Mutating a nanobody against an Enterobacteriaceae protein convertase

The target was a protein convertase from Enterobacteriaceae, possibly a single domain of it: MATQTEVARHLSLTDRQLRRLQKLPGAPVSNKRGQLDLDAWRDFYISYLRRSKNDVPDGDPEEDYEEKLR

The starting nanobody, numbered sequentially along its chain, was: DVQLVESGGGLVQPGGSLRLSCAASGRTDSIYNMGWFRQAPGKEREFIGAIFWSSGFPYYALSEKGRFTISRDNSKNTLYLQMNSLRPEDTAVYYCAAVTRSGGYGNEYDYWGQGTLVTVSS

Structure prediction before any mutation:
Amino acid sequence: MATQTEVARHLSLTDRQLRRLQKLPGAPVSNKRGQLDLDAWRDFYISYLRRSKNDVPDGDPEEDYEEKLR
Amino acid sequence: DVQLVESGGGLVQPGGSLRLSCAASGRTDSIYNMGWFRQAPGKEREFIGAIFWSSGFPYYALSEKGRFTISRDNSKNTLYLQMNSLRPEDTAVYYCAAVTRSGGYGNEYDYWGQGTLVTVSS
């Protein structure tokens, strides 16, 4: 288990980017102490990066603009 | 509206294998993520893993230690859970769940199946 900041650092994300991802359905939940499972978050984030356009929830205004343009 | 129906539960001996199915119907073209959960008697519902529907890439909770595999069949709108090396502590009601692109934030699934019972006992 790790802190939110430690998970964000490990994934090369800002704290804000991690908090945004935590709001997605299916994101791994924290334990009662607010700690996150780093291995589960790594697996989720890899799958999230591999998702298609149709796997994006409506109303996500900060979709990775760089990836859409590629 | 999406309807989910689980099947494949039953009684199995320790060390055995079982494959669960979750058939989705209705407005399945709006689904972006589906997942598996389980709930043992007297315990909170536990996340097993999920899959991004269009891409088909699954991800898992660490606690299952690589014994479970999630997959889907696009042509049948069906989610699968392959469970191997089953143990008595895997005894639970297993639920599939789905969320659509219009679903709210909050780390919750909008649609749930009725559950299928898996009992692992000698």

Nothing was measured in a lab, and every structure and effect on binding described here is a model's prediction.

The first variant carried Asn107→Trp in the nanobody's CDR3 loop, where the asparagine had hydrogen-bonded to the backbone of the target's Gly26 and Ala27. It was expected to reduce affinity relative to the template, meaning the best design so far, at this point the starting nanobody. No reliable binding pose emerged. A bulky indole probably could not reproduce the bonds that a small amide made so close to the target's main chain.

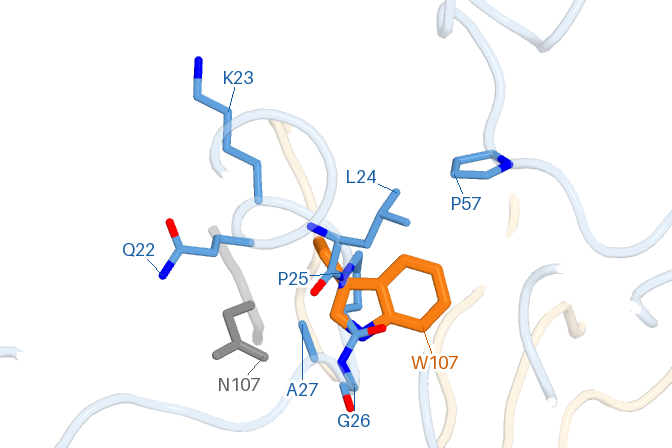
Asn107→Trp is laid onto the template's pose near target Gly26 and Ala27, with the old side chain gray, the new one orange and the target's residues blue. These views use one predicted model apiece and draw its polar contacts as dashes; the description keeps to bonds found in a majority of the models.

Pro58→Ser changed a CDR2 residue whose backbone had hydrogen-bonded to the target's Ser47. This mutation was also expected to reduce affinity, and the model could not place the variant with confidence. Serine can offer the same backbone carbonyl, so proline's value may have been its rigidity, which would hold that group in position.

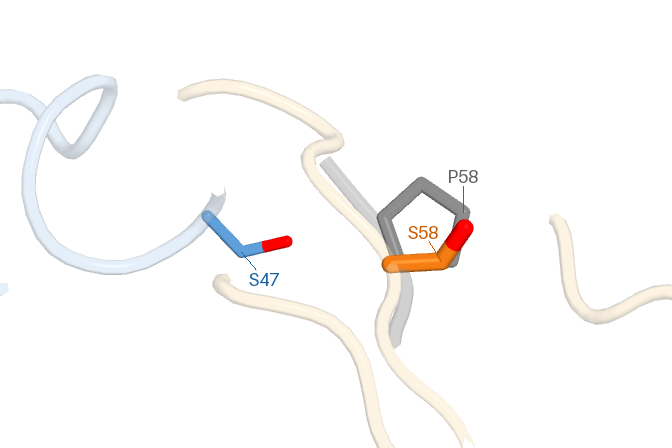
Pro58→Ser is overlaid on the template's pose beside target Ser47.

Gly106→Asp added a negative charge to CDR3, where the glycine had shared a backbone-to-backbone hydrogen bond with the target's Lys23. Affinity was expected to stay about the same, and the template was kept. The aspartate only grazed Lys23 and formed no salt bridge. A loose attraction between the charges may have offset the missing backbone bond.

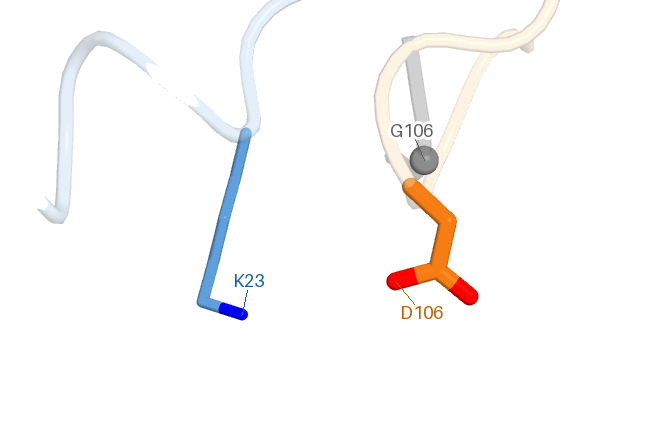
Gly106→Asp is shown with target Lys23.

In CDR2, Tyr59→Arg replaced a residue that had rested against the target's Gly26, Asp43, Phe44 and Ser47 while hydrogen-bonding to the Gly26 backbone. The variant was expected to reduce affinity, and its pose was uncertain. Although arginine could in principle pair with Asp43, its flexible chain was probably a poor substitute for a ring that both filled the space and aimed a hydroxyl.

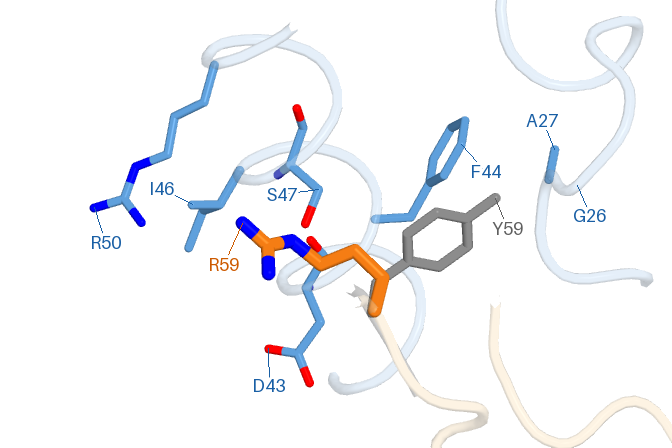
Tyr59→Arg is laid onto the template's pose among target Gly26, Asp43, Phe44 and Ser47.

Ser55→Leu altered a CDR2 serine that had touched the target's Arg51 and hydrogen-bonded to the target's Asp55 through both backbone and side chain. Leucine was expected to reduce affinity. Its contacts could not be trusted, but it has no hydroxyl and likely left a charged aspartate facing a greasy surface.

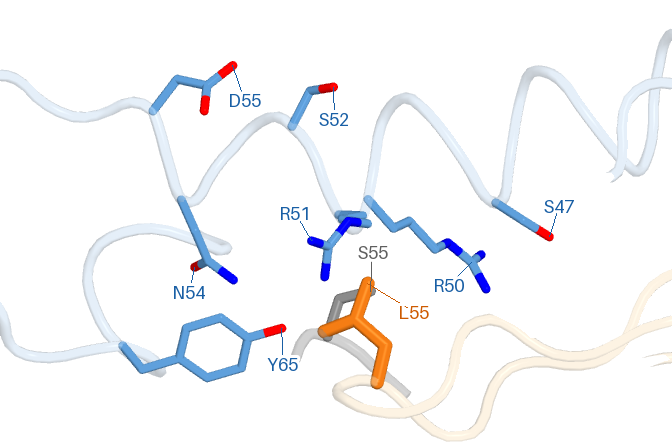
Ser55→Leu appears with target Arg51 and Asp55.

Ser55→His put a polar ring in place of that same partner of the target's Arg51 and Asp55. Again the mutation was expected to reduce affinity, with no dependable pose. Since histidine can form hydrogen bonds, the two variants together suggested that serine's small size and short reach mattered as well as its polarity.

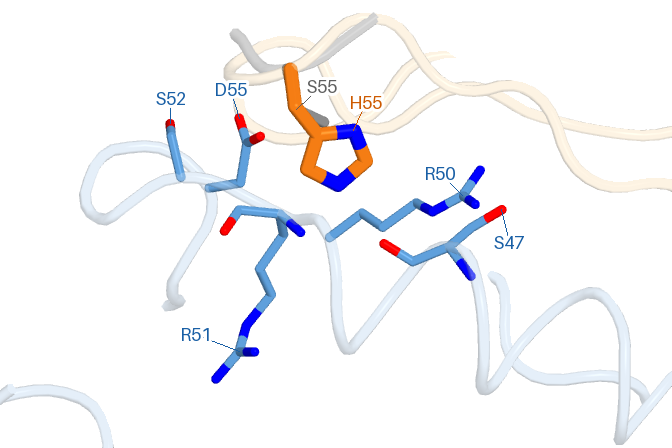
Ser55→His is overlaid on the template's pose near target Arg51 and Asp55.

Phe52→Tyr added a hydroxyl to a CDR2 ring nestled among the target's Phe44, Ser47, Tyr48, Arg51 and Asp55. The addition was expected to reduce affinity, and the binding arrangement became unclear. In such enclosed surroundings, the hydroxyl may have found neither room nor a partner to repay the cost of leaving water.

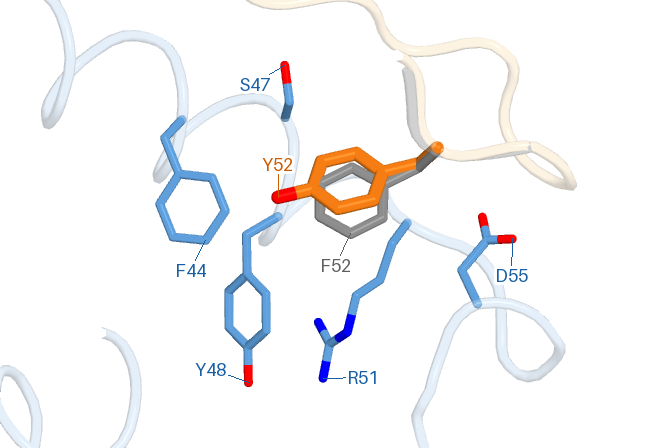
Phe52→Tyr is laid onto the template's pose amid target Phe44, Ser47, Tyr48, Arg51 and Asp55.

Next came Phe57→Glu, at a CDR2 ring that had leaned on the target's Ser47 and Arg50. Glutamate was expected to reduce affinity. With the pose unresolved, there was no evidence of a salt bridge to Arg50. Aromatic rings lie well against arginine, and an exposed charge pair would probably have been worth less than that broad contact.

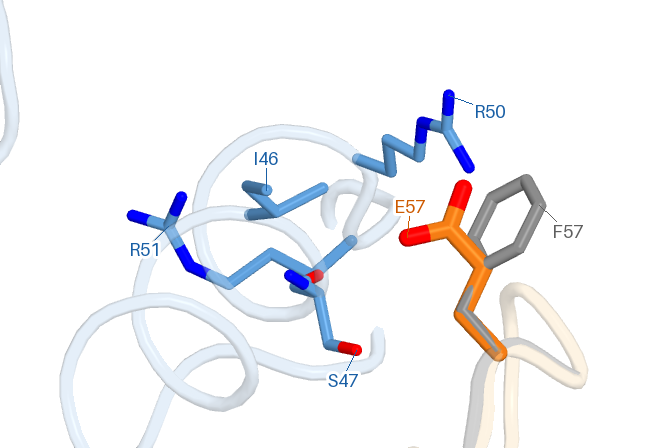
Phe57→Glu is superimposed on the template's pose by target Ser47 and Arg50.

Tyr109→Phe removed the hydroxyl from a CDR3 residue that had sat against the target's Gly26. The mutation was expected to reduce affinity and left the nanobody's placement in doubt. The tyrosine had made no hydrogen bond to the target, so the contacts did not explain this result.

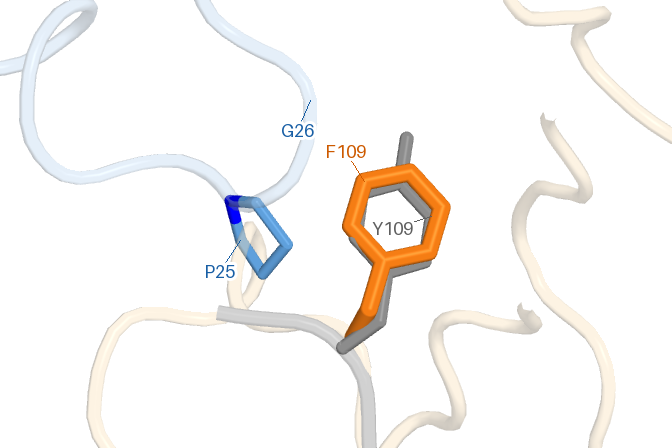
Tyr109→Phe is overlaid on the template's pose near target Pro25 and Gly26.

Tyr59→Ile revisited the tyrosine that had bridged the target's Gly26 and its helical residues Asp43, Phe44 and Ser47. Like arginine, isoleucine was expected to reduce affinity and gave no convincing pose. Hydrophobicity alone was apparently not enough, as both replacements lacked the aromatic ring and its hydroxyl.

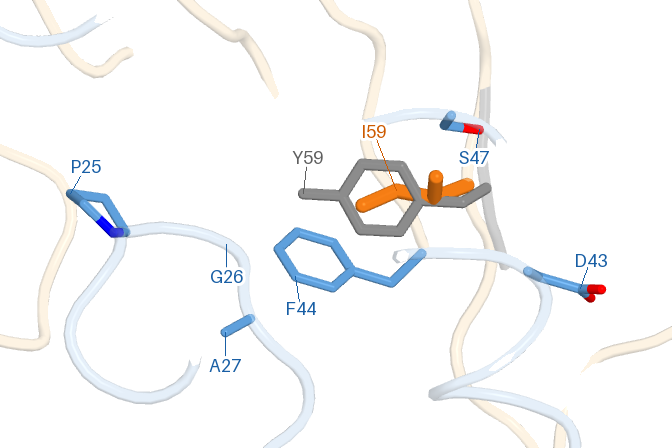
Tyr59→Ile is laid onto the template's pose with target Gly26, Asp43, Phe44 and Ser47.

Glu108→Tyr exchanged an acid for an aromatic ring at a CDR3 position that had only brushed the target's Pro25. This variant was expected to enhance affinity greatly, and it became the template. The tyrosine itself still hardly reached Pro25, but contacts shifted elsewhere. The nanobody's Asn33 now met the target's Pro25, and its framework Phe47 met the target's Gly26, which Tyr109 released. The nanobody's Tyr59 moved its hydrogen bond from the backbone of Gly26 to that of Pro25. The benefit was therefore probably indirect, with the added ring or the removed charge helping the nanobody settle around this target loop.

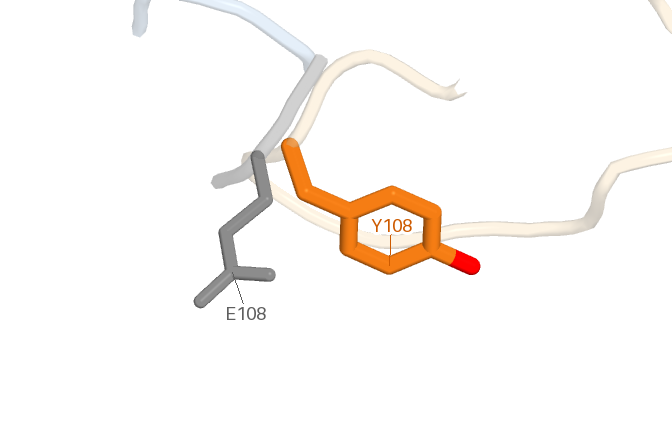
Glu108→Tyr is shown with no target residue close enough to be drawn.

On the Tyr108 template, Asn107→Ser shortened a residue that had pressed against the target's Leu24 and Pro25 and bonded to the backbone of Gly26 and Ala27. The shorter side chain was expected to reduce affinity. Serine made only glancing contact with the target's Lys23 and Pro25 and lost the hydrogen bonds, probably for lack of reach. The nanobody's Tyr105 and Tyr109 picked up contacts with the target's Lys23 and Gly26, respectively, but these evidently did not compensate.

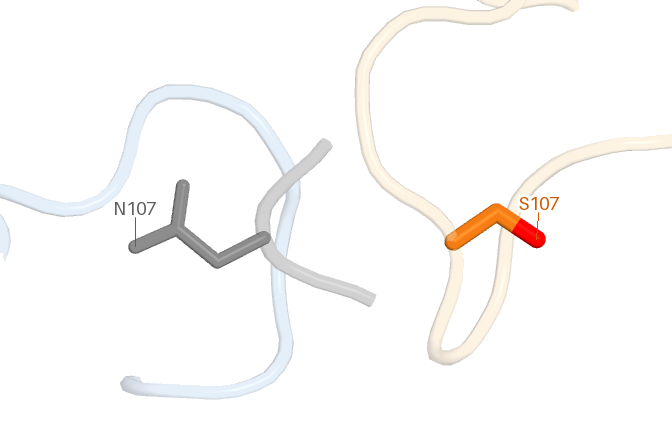
Asn107→Ser is shown with the template laid onto the variant's pose and no target residue near enough to draw.

Asn107→Tyr placed a larger side chain at the same spot, where asparagine had gripped the target's stretch from Leu24 to Ala27. It was expected to reduce affinity sharply, and no trustworthy pose was found. With tryptophan and tyrosine likely too big and serine too short, this site seemed to need asparagine's particular length and bonding geometry.

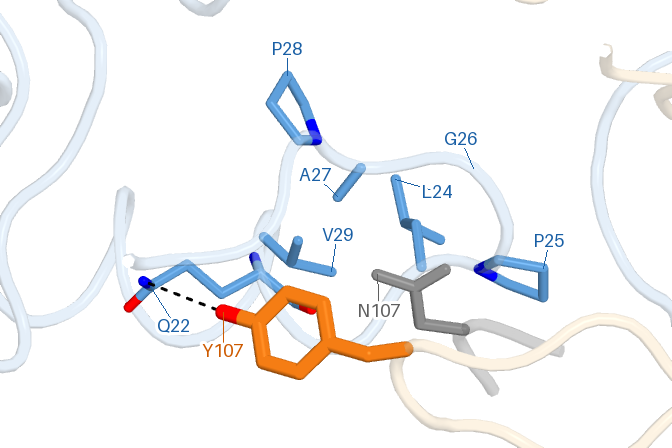
Asn107→Tyr appears beside target Leu24, Pro25, Gly26 and Ala27.

Arg101→Thr changed a CDR3 residue that had lain against the target's Pro57 and paired backbone to backbone with its Asp58. Threonine was expected to reduce affinity by a wide margin, and its contacts could not be assigned reliably. A short, branched side chain may have given up the packing, disturbed the backbone, or lost a general attraction to this acidic stretch of the target.

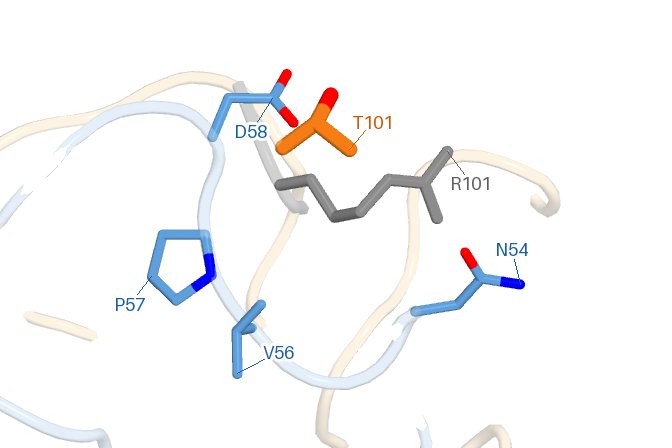
Arg101→Thr is overlaid on the template's pose near target Asn54, Val56, Pro57 and Asp58.

Back in CDR2, Ser54→Tyr enlarged a residue whose backbone had hydrogen-bonded to the target's Asp55. The mutation was expected to enhance affinity, and it joined Tyr108 in the template. Tyrosine kept the backbone bond and added packing against the target's Asn54 and Asp55. There was apparently room here for a ring to cover more surface without displacing the existing anchor.

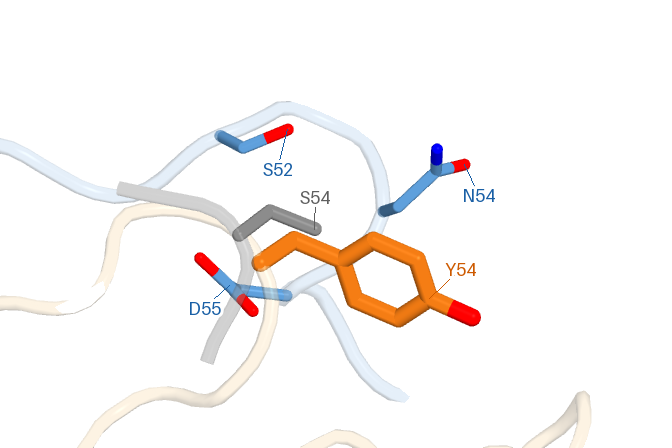
Ser54→Tyr is shown with target Ser52, Asn54 and Asp55.

Tyr54→Gln then swapped that ring, which had covered the target's Asn54 and Asp55, for a flexible amide. This was expected to reduce affinity greatly, so tyrosine stayed. Glutamine retained the bond and packing with Asp55 but no longer touched Asn54. The nanobody's Arg101 gained a salt bridge to the target's Asp58 while losing its hold on Asn54 and Val56. Among other nanobody residues, Tyr32 and Tyr105 gained contacts with the target's Val56 and Lys23, and Leu62 left the target's Asp37. Losing contact around the target's Asn54 may have outweighed the gains.

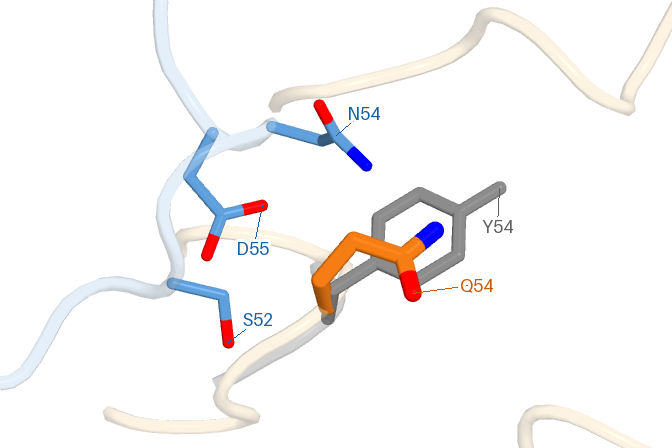
Tyr54→Gln is shown with target Ser52, Asn54 and Asp55.

The best design overall combined Glu108→Tyr and Ser54→Tyr: DVQLVESGGGLVQPGGSLRLSCAASGRTDSIYNMGWFRQAPGKEREFIGAIFWYSGFPYYALSEKGRFTISRDNSKNTLYLQMNSLRPEDTAVYYCAAVTRSGGYGNYYDYWGQGTLVTVSS

Together, these mutations were expected to enhance affinity greatly over the starting nanobody, although the modelled interface was only moderately confident.

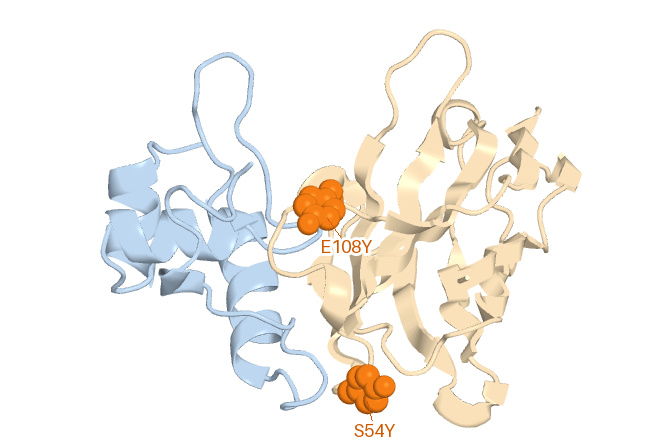
The whole final complex has the target in pale blue, the nanobody in pale orange and the mutated side chains, Tyr54 and Tyr108, as orange spheres.

The predictions favored a binder that engaged three parts of this target. Against the helix bearing Phe44 and Ser47, they preferred the nanobody's aromatic Phe52, Phe57 and Tyr59, with rigid Pro58 among them. Along the target loop from Asn54 to Asp58, they preferred a ring at binder position 54, a small hydroxyl at 55 and a long, positive arginine at 101. At the target loop around Pro25 and Gly26, they preferred asparagine at binder position 107 to bond with the backbone, tyrosine at 109, and tyrosine over glutamate at 108, where the gain seemed indirect.

The predictions argued against resizing the nanobody's Asn107, enlarging Ser55, shortening Arg101 or trading interface rings for non-aromatic side chains, and even a hydroxyl added at 52 or removed at 109 was disfavored. Placing a charge near an opposite one on the target brought no expected benefit. What they rewarded was keeping the closely fitted residues and adding tyrosine at two positions whose side chains had been doing little at the interface.